Designing a minibinder for the AP-2 sigma subunit

The target is the sigma subunit of AP-2, an adaptor complex in clathrin-mediated endocytosis, from Neurospora crassa. The site combines a loop and strand near its N-terminus with a helical patch later in the chain.

Target sequence: MLSFILIQNRQGKTRLAKWYVPYSDEEKIKLKGEIHRLVAPRDQKYQSNFVEFRNHKVVYRRYAGLFFCACVDTNDNELAYLEAIHFFVEVLDSFFGNVCELDLVFNFYKVYAILDEVFLAGEIEETSKQVVLTRLEHLDKLE

Starting binder, 90 residues: DLAAEVRRQVRRFLEALPDVQESQVKANRAMRRATELARSGRGLTRERLREIFAEVLIEIRRDPALAENPEMREFMRELARQYGLERYLQ

Co-folded model of the target and the binder:
């Protein structure tokens, strides 16, 4: 189960945060800083997108100058969550056309909507890109 | 190249921008316009950019969370110096 998802830039500024555990505001600030310090300096030659974090695992991918991070239980299938993060990035890229940091900032509520289609209540929910994009098209029409 | 100047200022803006909050959407309108002009190339002139960047400075100053942020203040000073917009720093 997911504890949280963070998208941060290279400088540690948060561009999306989804909390599946009821952390306090103080804990959220601390976690944002800890995740940045954990993932940002890692050399890509490590070949691993998994890192131990407290009693959990952090799965992450770098894309478009951003770090897409998911904190999951130690017993979770980290490869499944890596694929889900990759899928999420693919949906964003298809929706926005070569997604970048500015797209996340200007359209944050749509980004959250896409995230919720892929992950529901801390579980991997949807894995079909076409299904997600079709649902998003319907949301754009209602607006 | 004017488009390259806009891309550079957008990068610097994003580097200075704090964590995403609702207020950031309001402060980003002028920077969005600059990006759209740079992507299209139509009507992109130095005078037009000075007008848009003046609006960026005004929008940042209207949001206390941005205006009081040290990194954003440095971005504002450098942008103003580069385009002769120092009067918008007050």

Every structure here is computed, and every outcome comes from comparing modelled interfaces rather than from measurement. The baseline is the best design so far, and residues belong to the binder unless marked as the target's.

1. Q: The starting binder has no reliable pose, so its contacts are unknown. What comes of tryptophan in place of Leu14, methionine in place of Val25 and glutamine in place of Glu71? A: The mutant ranks just as poorly. These changes to three helices leave its placement unsettled.

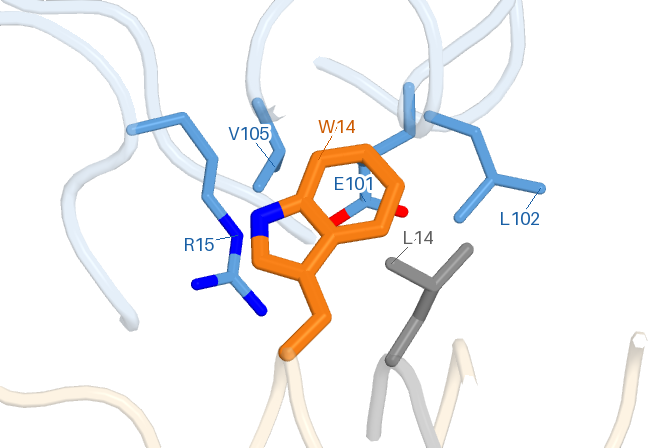
Tryptophan in place of Leu14, with the old side chain gray, the new one orange, and target Arg15, Leu102 and Val105 blue. Throughout, dashed lines are the polar contacts of just the one model drawn; the text counts only contacts that most of the models share.

2. Q: How does helix 2 take glutamate in place of Asn28 and methionine in place of Arg32? A: The ranking hardly moves, and there is still no dependable interface to interpret.

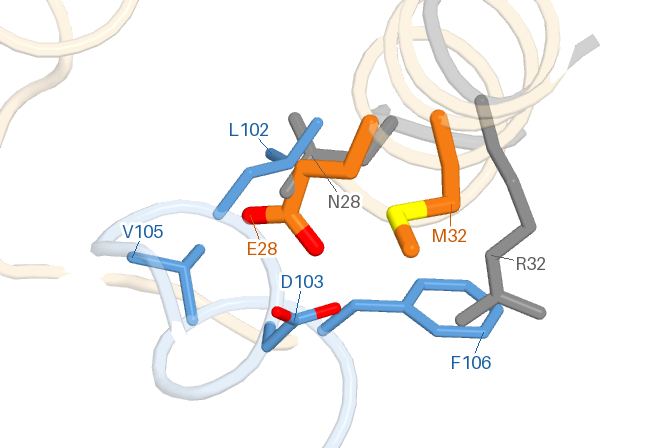
Glu28 and Met32 with target Leu102, Asp103, Val105 and Phe106.

3. Q: What about asparagine in place of Glu15, in helix 1, and glutamine in place of Val20, in the following loop? A: This mutant is no more likely to bind, by the model, and its position stays uncertain.

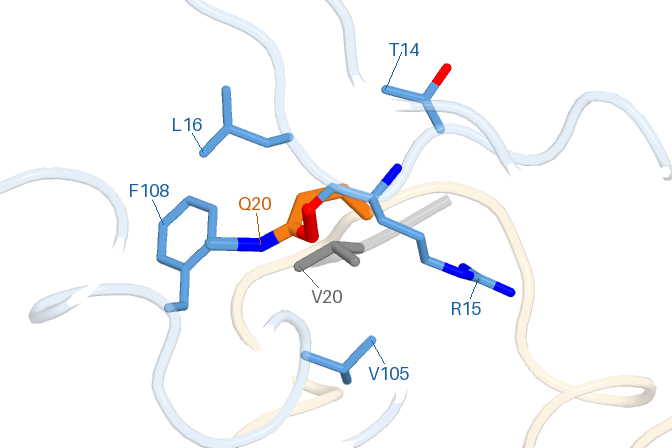
Glutamine in place of Val20, with target Thr14, Arg15 and Phe108.

4. Q: What if that loop has glutamate in place of both Leu17 and Pro18? A: It ranks as poorly as the baseline. The added negative charge yields no definite pose.

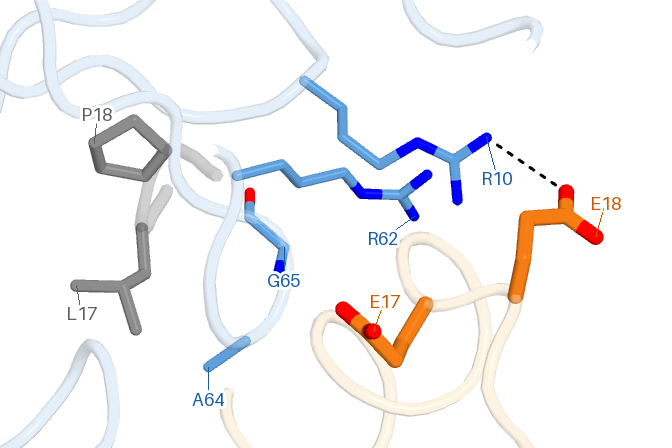
Glu17 and Glu18 with target Arg10 and Arg62, the old binder overlaid on the new pose.

5. Q: What follows from glutamate in place of Ala16 in helix 1, with tryptophan in place of Asn28 and isoleucine in place of Arg39 in helix 2? A: The prediction is equally poor, again without trustworthy contacts.

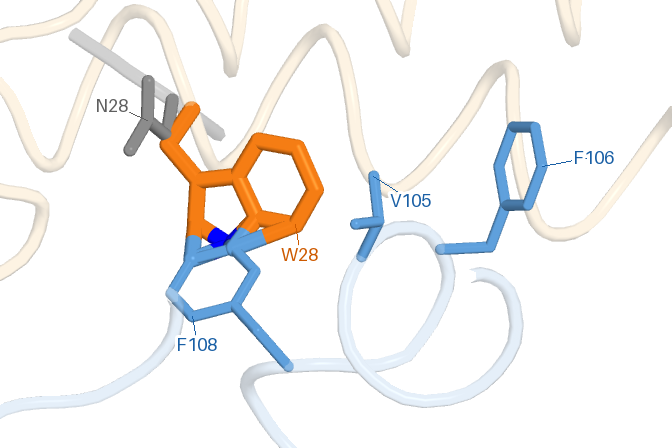
Trp28 with target Val105, Phe106 and Phe108, the old binder overlaid on the new pose.

6. Q: How do alanine in place of Glu15, in helix 1, and leucine in place of Val25, in helix 2, fare? A: The mutant is predicted to bind far better and becomes the baseline. Ala15 makes a backbone hydrogen bond with target Lys13, and Leu25 rests against target Tyr109. Leucine's longer nonpolar reach may suit that ring, and alanine may ease the backbone's approach, but neither change is isolated.

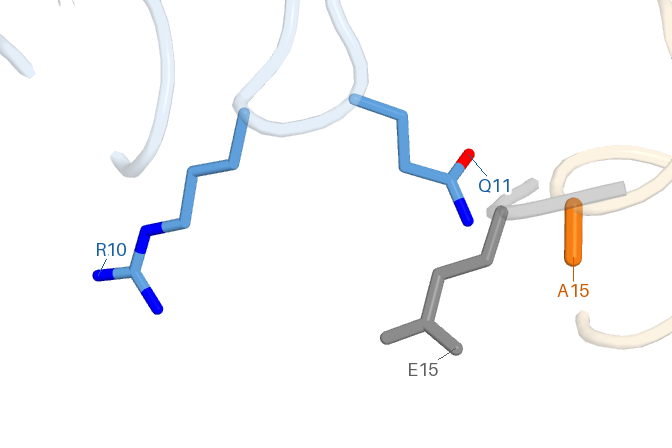
Alanine in place of Glu15, with target Arg10 and Gln11.

7. Q: Loop residue Leu17 touches target Arg15 and Val105, with a backbone hydrogen bond to the former, while Glu71 in helix 5 forms a salt bridge with target Lys13. What do tyrosine in place of Leu17 and tryptophan in place of Glu71 do? A: They are predicted to be very harmful, leaving no reliable pose. Tryptophan cannot keep the salt bridge, and tyrosine may crowd the loop.

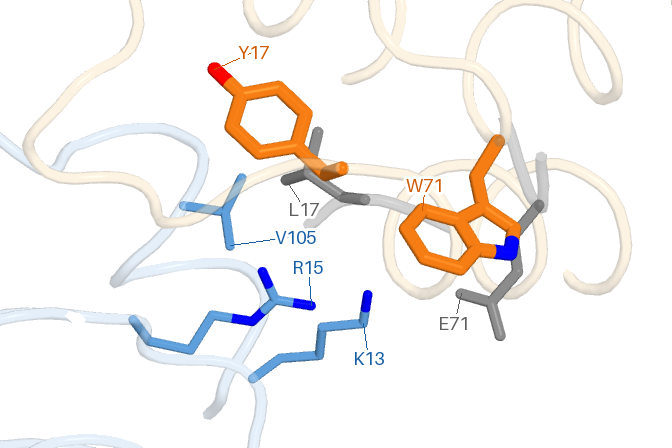
Tyr17 and Trp71 with target Lys13, Arg15 and Val105.

8. Q: In helix 2, Glu22 lies against target Phe108 and Tyr109, and Leu25 against the latter. What happens with serine in place of Glu22 and tyrosine in place of Leu25? A: The mutant ranks far worse and cannot be placed confidently. Serine may be too short to cover the rings, or tyrosine too bulky beside them.

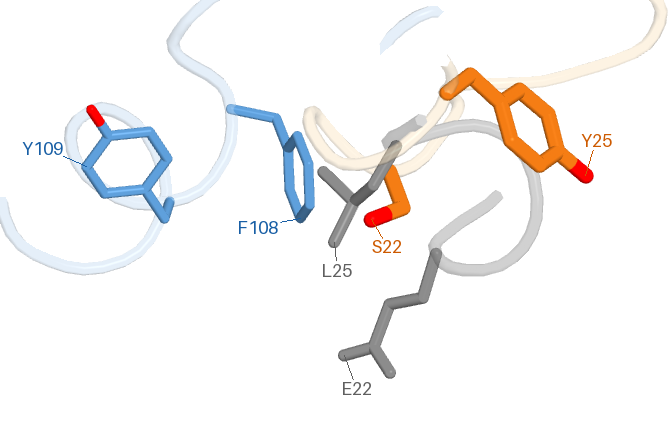
Ser22 and Tyr25 with target Phe108 and Tyr109.

9. Q: Pro18 has a backbone hydrogen bond to target Arg15, Glu22 touches target Phe108 and Tyr109, and Arg32 hydrogen-bonds to target Asn107 and the Phe106 backbone while pairing with target Glu143. What about threonine in place of Pro18, methionine in place of Glu22 and tyrosine in place of Arg32? A: Binding is far less likely, by the model, and the pose becomes uncertain. Losing proline's rigidity or arginine's polar network could be responsible.

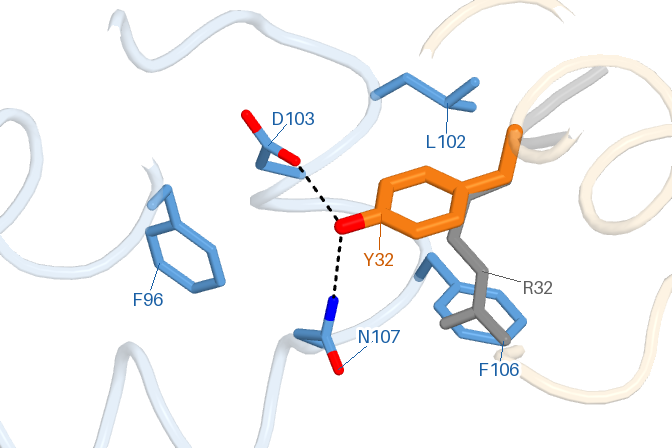
Tyr32 with target Phe106 and Asn107, the old binder overlaid on the new pose.

10. Q: Neither Lys26 in helix 2 nor Met76 in helix 5 consistently touches the target. What is the effect of arginine in place of Lys26 and glutamine in place of Met76? A: The predicted effect is strongly positive, and both changes are kept. Neither new residue makes steady contact, and Arg32 loses its bond to target Asn107, so the contacts do not explain the gain.

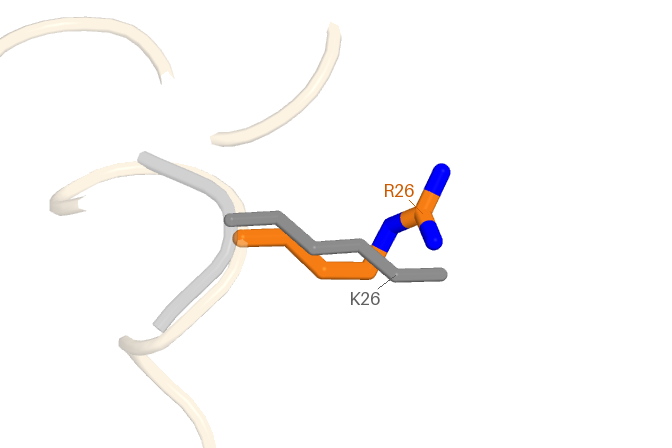
Arginine in place of Lys26, with no target residue nearby.

11. Q: Leu17 and Asn28 both touch target Val105, while Leu79 in helix 5 has no regular target partner. How do alanine in place of Leu17, leucine in place of Asn28 and phenylalanine in place of Leu79 fare? A: The mutant is predicted to bind far worse, with no settled pose. Shortening Leu17 may remove useful nonpolar packing, though the other changes could contribute.

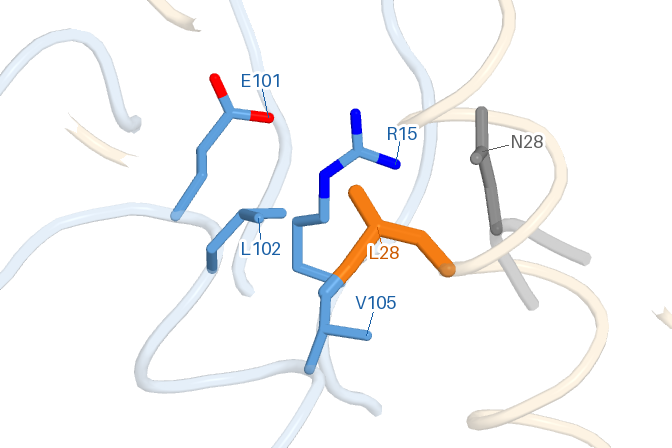
Leu28 with target Leu102 and Val105, the old binder overlaid on the new pose.

12. Q: Ala15 and Leu17 make backbone hydrogen bonds to target Lys13 and Arg15, respectively. What comes of tyrosine in place of Ala15 and glutamate in place of Leu17? A: The mutant ranks far worse and loses its defined placement. A charge probably suits target Val105 poorly. Every mutant replacing Leu17 has lacked a reliable pose, although each carried other changes.

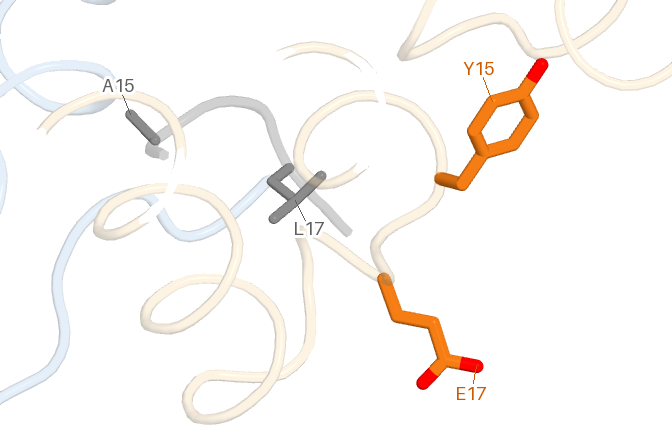
Tyr15 and Glu17, the old binder overlaid on the new pose, with no target residue nearby.

13. Q: Arg11 in helix 1 lacks steady contact, Leu25 touches target Tyr109, and Asn28 touches target Val105. What about glutamate in place of Arg11, histidine in place of Leu25 and isoleucine in place of Asn28? A: The mutant ranks slightly better and becomes the baseline. His25 reaches target Phe108 and Tyr109, and Ile28 covers target Val105, Phe106 and Phe108. Val20 gains contact with target Val105, and Arg32 bonds to target Asn107 and Glu143. Broader coverage of the nonpolar patch may account for the small gain.

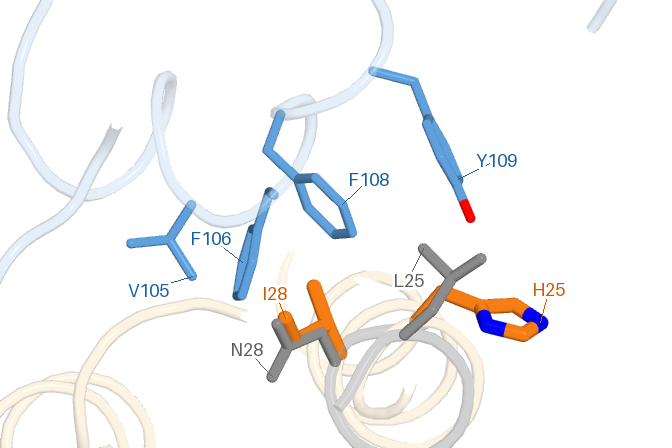
His25 and Ile28 with target Val105, Phe106, Phe108 and Tyr109.

14. Q: Gln9 in helix 1 and Leu44 in a later loop make no lasting target contact. What do glutamate in place of Gln9 and aspartate in place of Leu44 do? A: The predicted effect is strongly negative. Neither engages the target, yet Leu17 loses its packing against target Val105, and Val20 against target Phe108, while hydrogen bonds to target Tyr109 rearrange. The new charges may disturb the binder's own fold.

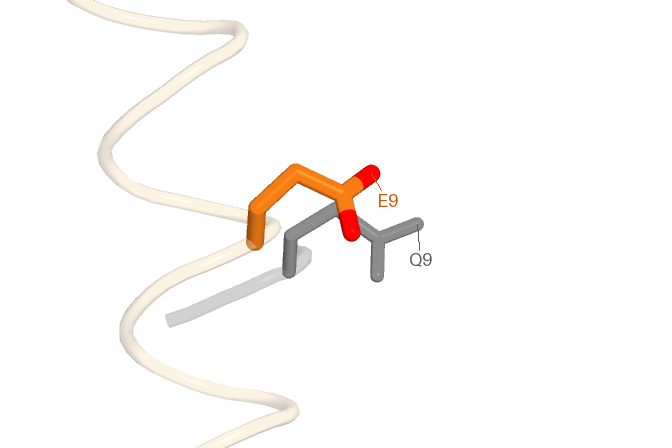
Glutamate in place of Gln9, with no target residue nearby.

15. Q: Val20 pairs backbones with target Thr14 and touches target Arg15, Val105 and Phe108. Ile28 covers the nonpolar patch, while Val6 has no steady contact. What follows from phenylalanine in place of Val6 and leucine in place of both Val20 and Ile28? A: The changes are predicted to be harmless but are not kept. Leu20 retains valine's contacts, while Leu28 gives up target Phe106, suggesting some freedom in nonpolar shape.

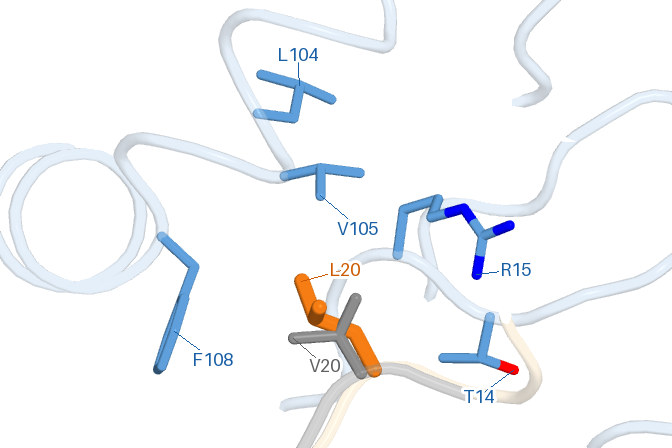
Leucine in place of Val20, with target Thr14, Arg15, Val105 and Phe108.

16. Q: Loop residue Gln21 grazes target Phe108, while Leu44 and Glu59, the latter in helix 3, lack steady contacts. How do threonine in place of Gln21, aspartate in place of Leu44 and alanine in place of Glu59 fare? A: The mutant ranks worse. None of the new residues holds a contact, Leu17 and Val20 leave target Val105, and Ala15 loses its bond to target Lys13. Both mutants carrying Asp44 suffer, making it a plausible but unproven cause.

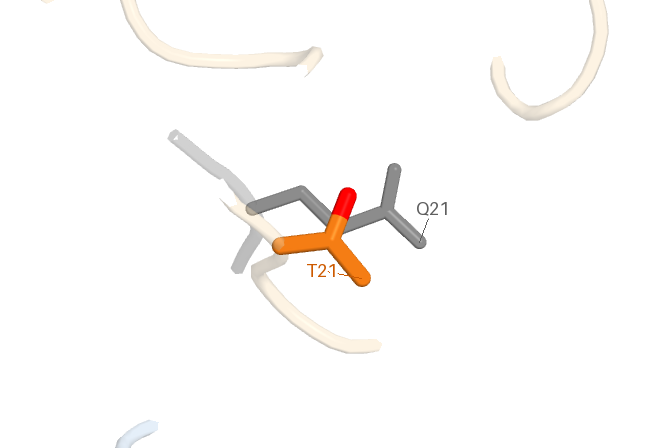
Threonine in place of Gln21, with no target residue nearby.

17. Q: Val10 in helix 1 sits against target Leu102 and Phe106, and Arg29 in helix 2 has no regular target partner. What about alanine in place of Val10 and aspartate in place of Arg29? A: The ranking is about the same, so the baseline stays. Ala10 touches only target Leu102, and Asp29 gains no partner. Leu17 leaves target Val105 here too, so that loss alone probably does not explain the earlier declines.

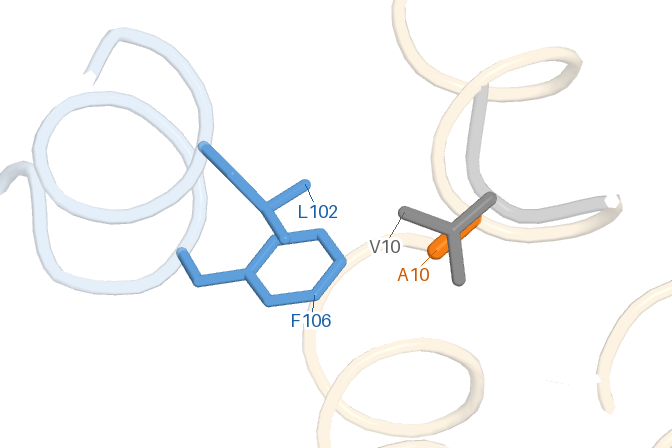
Alanine in place of Val10, with target Leu102 and Phe106.

18. Q: Val20, His25 and Ile28 all meet target Phe108. What happens with isoleucine in place of Val20, glutamate in place of His25 and phenylalanine in place of Ile28? A: The predicted effect is roughly neutral, and the baseline stands. All three still reach that ring, although Leu14 and Ala15 lose backbone bonds and Arg32 its salt bridge. The retained packing may be enough to hold the interface.

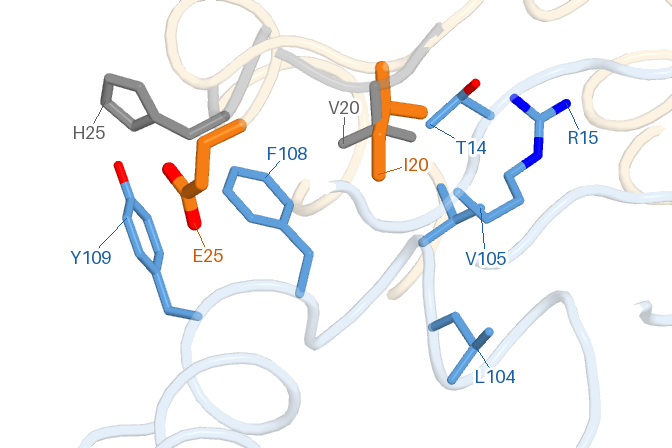
Ile20 and Glu25 with target Thr14, Arg15, Phe108 and Tyr109.

19. Q: Gln21 brushes target Phe108, His25 lies against target Phe108 and Tyr109, and Glu78 in helix 5 lacks steady contact. What comes of threonine in place of Gln21, valine in place of His25 and arginine in place of Glu78? A: The mutant is about as likely to bind, by the model, and is not kept. Val25 touches only target Phe108, and Arg29 contacts target Glu143 as Arg32 lets go. Valine is the starting residue at 25, so leucine or histidine appears unnecessary in this background.

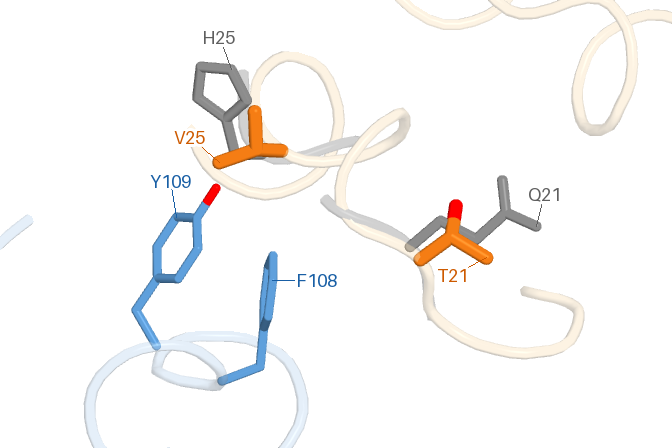
Thr21 and Val25 with target Phe108 and Tyr109.

The best design is mutant 13, which carries Glu11, Ala15, His25, Arg26, Ile28 and Gln76. It has a confidently modelled interface and is predicted to bind far better than the start.

Final sequence: DLAAEVRRQVERFLAALPDVQESQHRAIRAMRRATELARSGRGLTRERLREIFAEVLIEIRRDPALAENPEMREFQRELARQYGLERYLQ

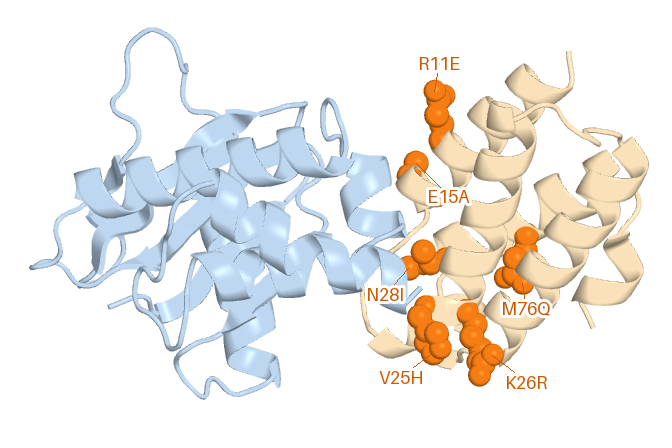
The final complex, with the target pale blue, the binder pale orange and side chains that differ from the start as orange spheres.

The predictions favor a binder whose residues 14 to 20 lie along target Lys13, Thr14 and Arg15, held by backbone hydrogen bonds. The better designs have a small alanine at 15, leucine at 17, proline at 18 and an aliphatic residue at 20. Acidic Asp19 and Glu71 add salt bridges to target Lys32 and Lys13, respectively.

They also favor nonpolar cover for target Leu102, Val105, Phe106 and Phe108, supplied by Val10, Leu14, Ile28 and Met31 along with the loop. Position 28 accepts isoleucine, leucine or phenylalanine, and position 25 tolerates varied chemistry. Glu22 meets target Tyr109, and Arg32 lies against target Phe106, although their individual polar bonds appear dispensable.

The predictions argue against replacing Leu17, combining serine at 22 with tyrosine at 25, changing Pro18, Glu22 and Arg32 together, or putting aspartate at 44, even though it lies outside the interface. Each of these cautions rests on changes made in combination.